Substitutions in a minibinder against a MaoC-like domain-containing protein

The target is a MaoC-like domain-containing protein: MSAVMPPLVIGPIGPATVEAFARASGDTNPLHVSAAIARTIGLQAAPVHGMLLVAYLHEAVRRFLPEATVAGLSTRFMAPVPVGASVEISGRTVKRHEDGGPAVLRLFVKTGNGVLACMAEATLSRAMEDGS

The starting binder is: MSLVEKLEEKAKGKTKEEVLEILKEFEEDDSFPIYQFKDNPNILMILPEEGTALVFRFKDGKANVKVFDLED

Co-folded model of the target and the binder:
Amino acid sequence: MSAVMPPLVIGPIGPATVEAFARASGDTNPLHVSAAIARTIGLQAAPVHGMLLVAYLHEAVRRFLPEATVAGLSTRFMAPVPVGASVEISGRTVKRHEDGGPAVLRLFVKTGNGVLACMAEATLSRAMEDGS
Amino acid sequence: MSLVEKLEEKAKGKTKEEVLEILKEFEEDDSFPIYQFKDNPNILMILPEEGTALVFRFKDGKANVKVFDLED
């Protein structure tokens, strides 16, 4: 039986959220806050930070598997996520530990109309026996 | 003092190498990967607890530490 991560919708990821993330991260590249600058590189709208998407992916896995620990997350950005969009994060288990718990998840971030924005793989530690 | 508060206090003003050592000390349960980004080499991010990102920005070699709430 494959373990499928149910789709999780996050957003809309609005300008206020992106501006707050820019302030927290110090990644104030105007590409993320100016549609005009985004257009100079062929985008229709300012893109959400890749780093912010990684944070949402990490949290989606944590929500799906609260007893597991995310040990790492690798990503490949396929298309920009426009500021103001919602994303759908889904995935499935592609490898298990010997105890049958998920070891690797393959993840997908899609924008509206099913556009694949990001592929990711999450590596999971086995669950802690005691939370101390 | 919370994990986030401890990390903020310890890491503020430190070099990247010092921050990485501090984070390794707090990896008792090996629970939080340290995210680095090729297009932003002066930034590290961890997610030490549910709903919270802790971001370390290095300017002039010294860390500024910020909290970002993912659920707001």
């Amino acid at each position: 039986m494959s373990a499928v991560m149910p789709p999780l919708v996050i957003g809309p990821i609005g300008p206020a959220t992106v501006e707050a993330f820019a302030r927290a991260s110090g990644d104030t590249n105007p590409l993320h806050v100016s549609a005009a600058i985004a257009r100079t590189i062929g985008l229709q709208a300012a893109p959400v930070h890749g780093m912010l998407l990684v944070a949402y992916l990490h949290e989606a896995v944590r929500r799906f598997l609260p007893e597991a620990t995310v040990a790492g997350l690798s990503t490949r950005f396929m298309a920009p996520v426009p500021v103001g969009a919602s994303v759908e994060i889904s995935g499935r288990t592609v490898k298990r530990h010997e105890d049958g718990g998920p070891a690797v998840l393959r993840l997908f971030v899609k924008t509206g109309n099913g556009v694949l924005a990001c592929m990711a793989e999450a590596t999971l530690s086995r669950a802690m026996e005691d939370g101390s | 003092m919370s994990l986030v508060e401890k990390l903020e206090e310890k890491a503020k003003g430190k070099t990247k190498e010092e921050v990485l050592e501090i984070l390794k000390e707090f990896e008792e349960d090996d629970s939080f990967p340290i995210y680095q980004f090729k297009d932003n080499p002066n930034i590290l991010m961890i997610l030490p607890e549910e709903g919270t990102a802790l971001v370390f920005r290095f300017k002039d070699g010294k860390a500024n530490v910020k909290v970002f709430d993912l659920e707001d």

All structures and outcomes here are computed, not measured, and real binding may differ.

What happens when V55I lengthens a side chain on the binder's second strand? The substitution is predicted to stabilize the complex. Valine rests against target A24 and S25, and isoleucine keeps both while reaching target F21, so its extra carbon probably fills space beside the aromatic ring. This candidate becomes the parent sequence.

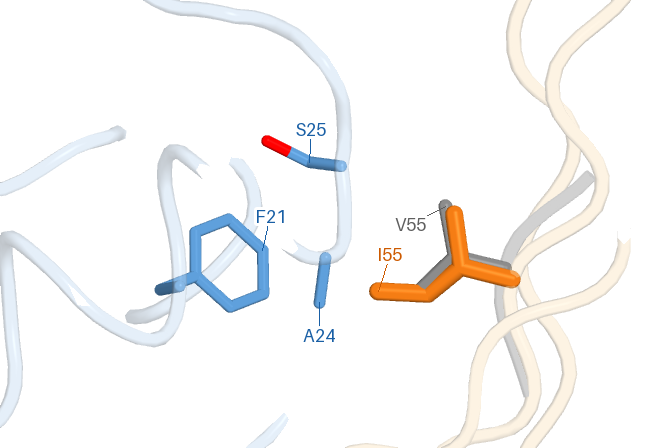
V55I beside target F21, A24 and S25, with the old side chain gray, the new one orange and target residues blue. Dashes in these pictures mark polar contacts in a single prediction; the text goes by what most predictions agree on, which may be fewer bonds.

How does the binder fare with P48A in a loop and K66E on its third strand? It comes out behind in the prediction, and neither substitution is kept. Position 48 still only grazes target R62, and position 66 still lies against target A24, but binder M45 loses target F21. A looser loop or the reversed charge could be responsible.

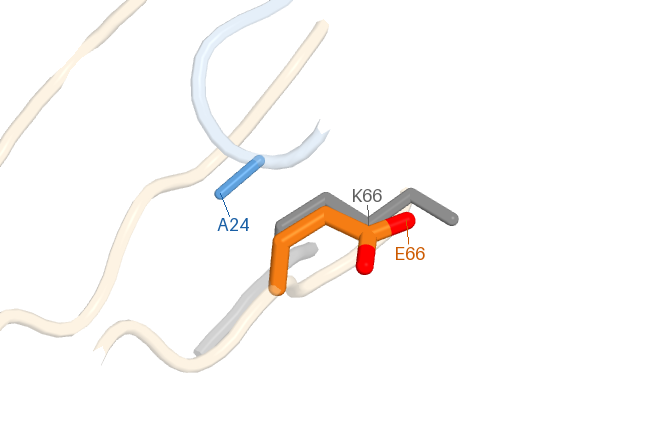
K66E next to target A24.

What follows from replacing aromatic residues with Y35G in a loop and F68H on the third strand? The pair is predicted to impair binding severely and is dropped. In the parent sequence, Y35 touches target V54 and L73 and hydrogen bonds to target H58, while F68 covers target A20, F21, A24 and L52. The candidate cannot be placed reliably on the target. Lost hydrophobic burial is a likely cause, though neither substitution can be singled out.

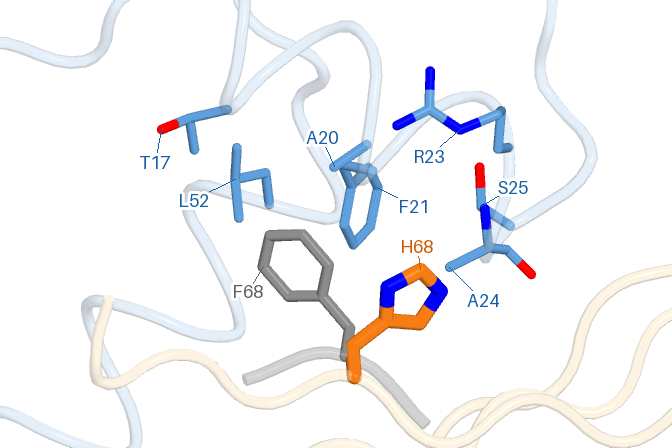
F68H, laid onto the parent's pose, near target A20, F21, A24 and L52.

What does P33A do in a binder loop? This candidate comes out ahead in the prediction. Proline leans on target H58, V70, A71 and G72. Alanine keeps only the packing against A71, but forms a backbone hydrogen bond with V70 in a target strand. Unlike proline, alanine has an amide hydrogen to donate, and the new bond plausibly outweighs the lost packing. P33A joins V55I in the parent sequence.

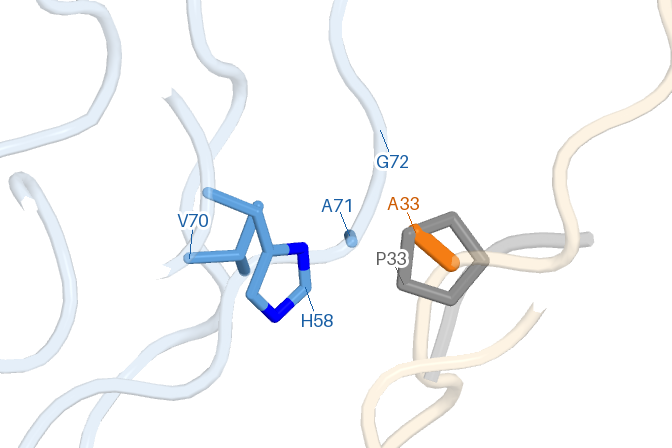
P33A alongside target H58, V70, A71 and G72.

How does the complex respond to M45R on the binder's first strand? Arginine is predicted to destabilize it greatly. Methionine nestles among target M51, V54 and A55, whereas arginine keeps only A55 of these and hydrogen bonds to target H58. That bond seems poor compensation for bringing a charge to a nonpolar patch, and M45 stays.

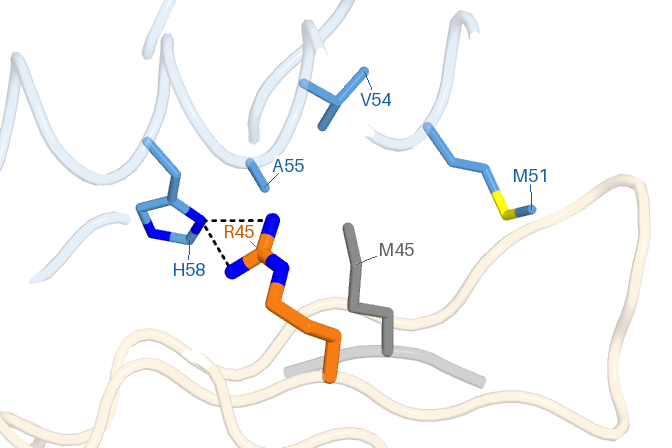
M45R with target M51, V54, A55 and H58.

What is the effect of the neighboring loop substitutions E50P and G51L? Predicted binding is essentially unchanged. Proline removes a negative charge near target E59 and touches target R62. Leucine preserves glycine's backbone hydrogen bond to E59 and adds packing against it. These favorable-looking contacts bring no clear gain, so the parent sequence stands.

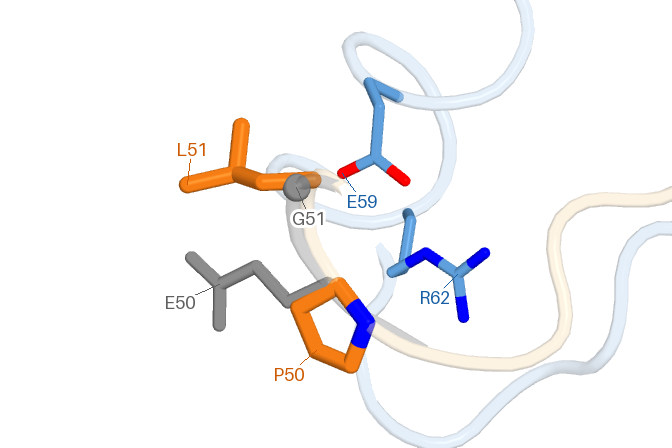
E50P and G51L beside target E59 and R62.

And what does E50P do alone? It comes out level in the prediction and is not adopted. Proline again trades the like-charge approach to target E59 for contact with target R62, suggesting that any repulsion at this loop position costs little.

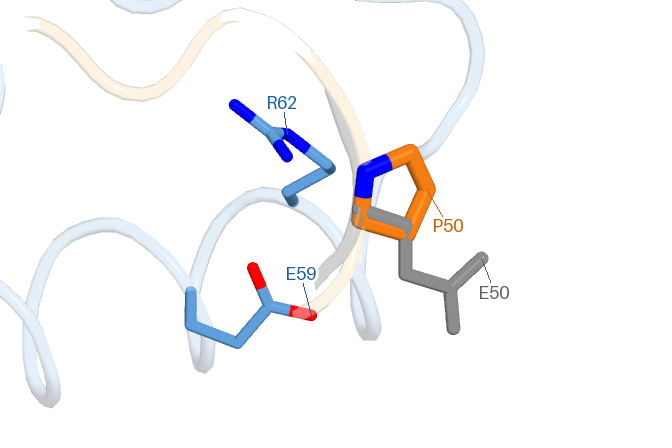
E50P near target E59 and R62.

What if the same binder loop takes L47Y and G51K? Together they are predicted to impair binding greatly. Tyrosine retains leucine's contacts with target A55, H58 and R62 and adds a hydrogen bond to the A55 backbone, while lysine keeps the backbone bond to target E59. However, binder M45 loses target A55, binder I55 loses target F21, and binder E49 loses its backbone bond to R62. The added bulk may disturb the surrounding fit, and both substitutions are discarded.

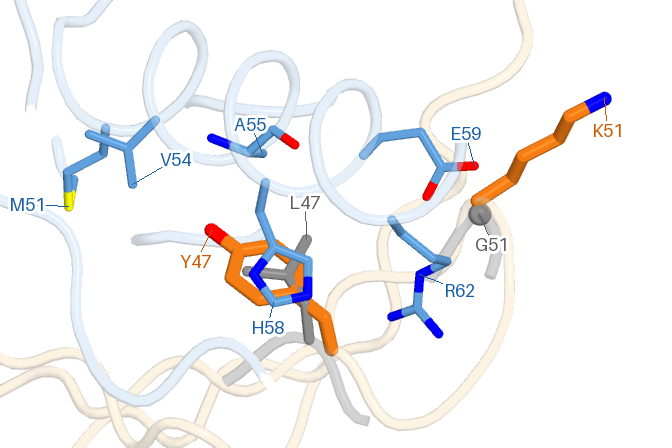
L47Y and G51K near target A55, H58, E59 and R62.

How does L47K fare together with D72A at the binder's C terminus? The candidate is predicted to destabilize the complex and is set aside. Lysine still lies along target A55 and H58 and gains a salt bridge to target E59, but the backbone bond to target R62 disappears. Alanine gives up aspartate's faint contact with target T17. Leucine may suit this site better despite the salt bridge, although D72A could contribute.

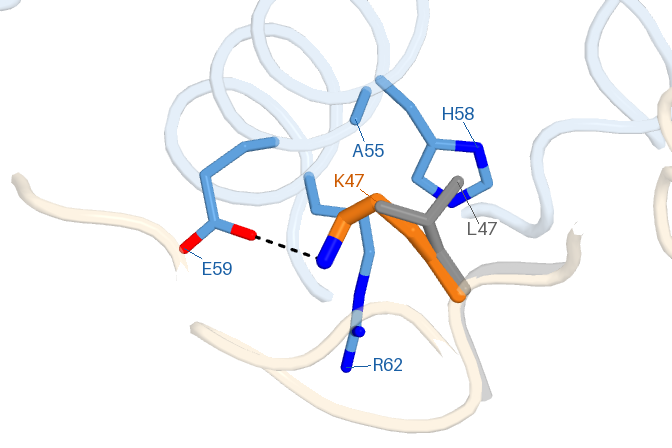
L47K with target A55, H58, E59 and R62.

What comes of placing an aromatic ring in a binder loop with D30Y? The prediction hardly moves, and D30 remains. Neither aspartate nor tyrosine makes lasting contact with the target, which probably explains the indifference.

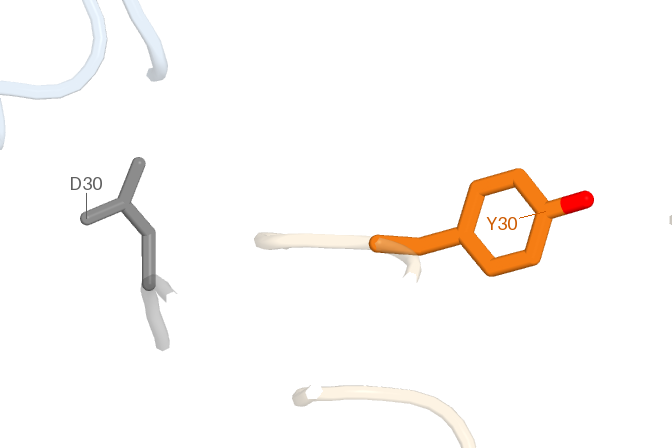
D30Y, with the old binder laid onto the new pose and no target residue close enough to draw.

What results from R57H on the second strand combined with the terminal substitution D72Q? The combination is predicted to improve binding. Histidine keeps arginine's packing against target S25 and G26 but loses its hydrogen bond to the target R23 backbone. Glutamine has no persistent contact, where aspartate brushed target T17. The contacts do not explain the gain, and neither substitution can take sole credit. Both enter the parent sequence.

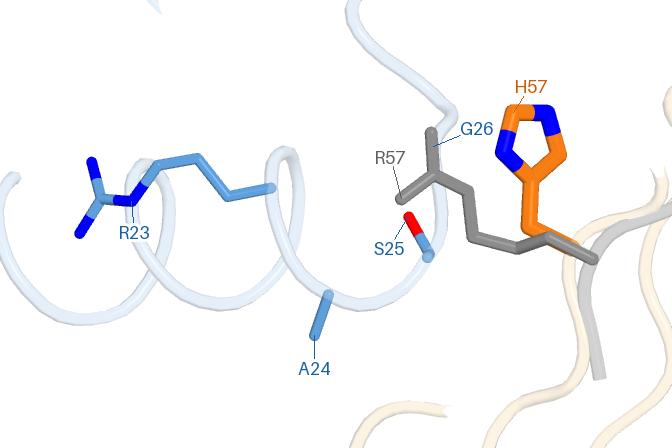
R57H beside target R23, A24, S25 and G26.

What does G51L do by itself in this parent sequence? It leaves predicted stability about the same and is not carried forward. The backbone bond to target E59 persists, and leucine now presses against that residue while binder L70 loses contact with it. One contact may simply replace another.

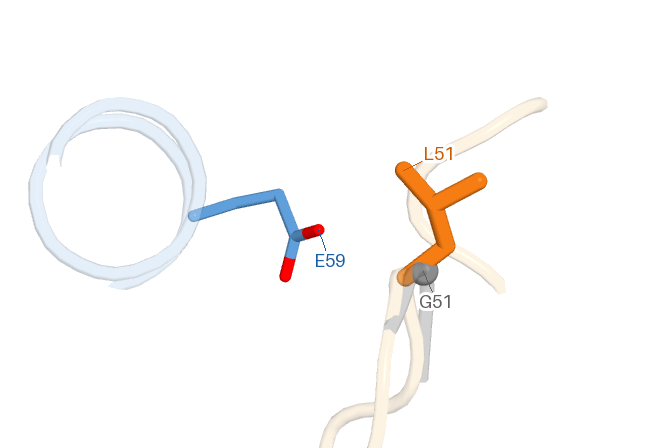
G51L next to target E59.

How does M45R behave alongside the loop substitution K38P? This candidate falls far behind in the prediction and is rejected. Proline reaches target M51, where lysine had no steady partner, but arginine abandons target F21, M51 and V54 for target H58. The binder shifts, and its Y35 loses hold of H58. Given the earlier result with M45R, arginine is the likelier cause.

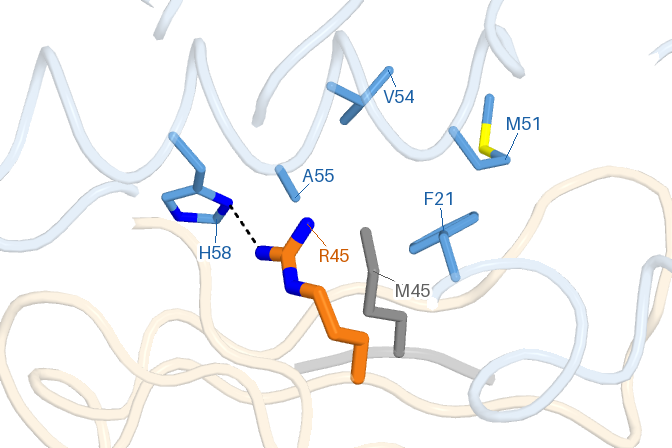
M45R in the K38P candidate, with target F21, M51, V54, A55 and H58.

What about M45R alone, now that the parent sequence carries H57 and Q72? Again it is predicted to impair binding severely. Methionine touches target F21, M51, V54 and A55, whereas arginine here finds no stable contact. Binder L47 also loses target A55. Methionine is retained, its nonpolar packing apparently important whether or not arginine finds a hydrogen bond.

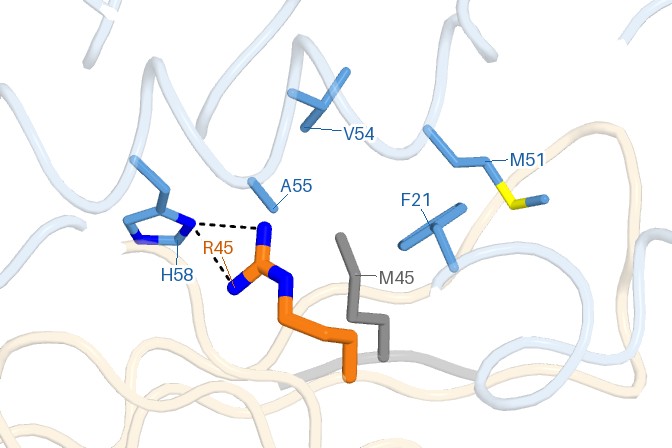
M45R alone, with target F21, M51, V54, A55 and H58.

What happens when M45R is paired with E27Q in a binder loop? The pair is predicted to destabilize the complex greatly, so neither is kept. Binder position 27 has no regular target partner before or after. Arginine turns to target H58 at the expense of most of methionine's hydrophobic contacts, and binder Y35 loses H58. New salt bridges from binder E50 and E71 to target R63 appear unable to compensate.

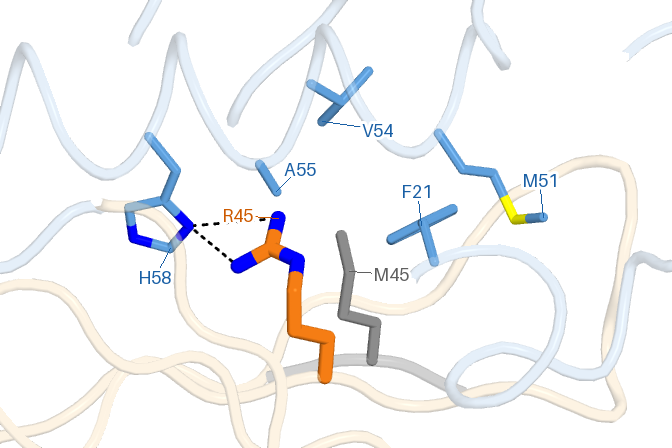
M45R in the E27Q candidate, with target F21, M51, V54, A55 and H58.

What does shortening a loop side chain with E49S do? The candidate comes out far behind in the prediction, and E49 stays. Glutamate's backbone hydrogen bonds to target R62, whereas serine only skims that residue. Binder L47 loses its backbone bond to R62 too, though binder S31 gains a hydrogen bond to target T69. Because the lost bonds involve the backbone, glutamate may act indirectly by holding the loop in shape.

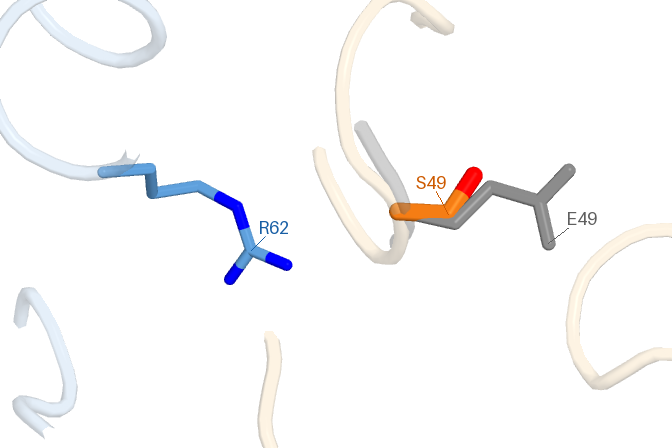
E49S beside target R62.

The best design carries P33A, V55I, R57H and D72Q, and comes out far ahead of the start with a confidently predicted interface: MSLVEKLEEKAKGKTKEEVLEILKEFEEDDSFAIYQFKDNPNILMILPEEGTALIFHFKDGKANVKVFDLEQ

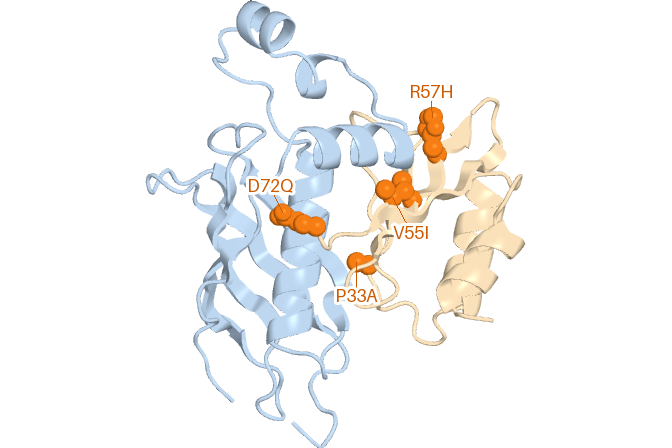
The final complex, with the target pale blue, the binder pale orange and side chains that differ from the start as orange spheres.

Against this target, the predictions favor a hydrophobic binder face laid across the target's helices. Binder M45 covers target F21, M51, V54 and A55, and isoleucine at binder position 55 reaches F21 where valine falls short. Binder Y35, F68 and L47 appear worth keeping as aromatic or aliphatic residues, although each is changed only alongside another substitution. Binder F37, I43 and L70 add nonpolar contacts but are untested.

Around that face, the predictions favor backbone hydrogen bonds, with alanine at binder position 33 pairing with target V70, and a loop containing L47 and E49 engaging target R62. Binder H57 and Q72 are favored as a pair, while positions 30, 50 and 51 tolerate the substitutions tried. The changes to avoid are arginine at binder position 45, replacing Y35 and F68 together with smaller residues, and those that break the loop's bonds to R62, even when they offer a new salt bridge or hydrogen bond.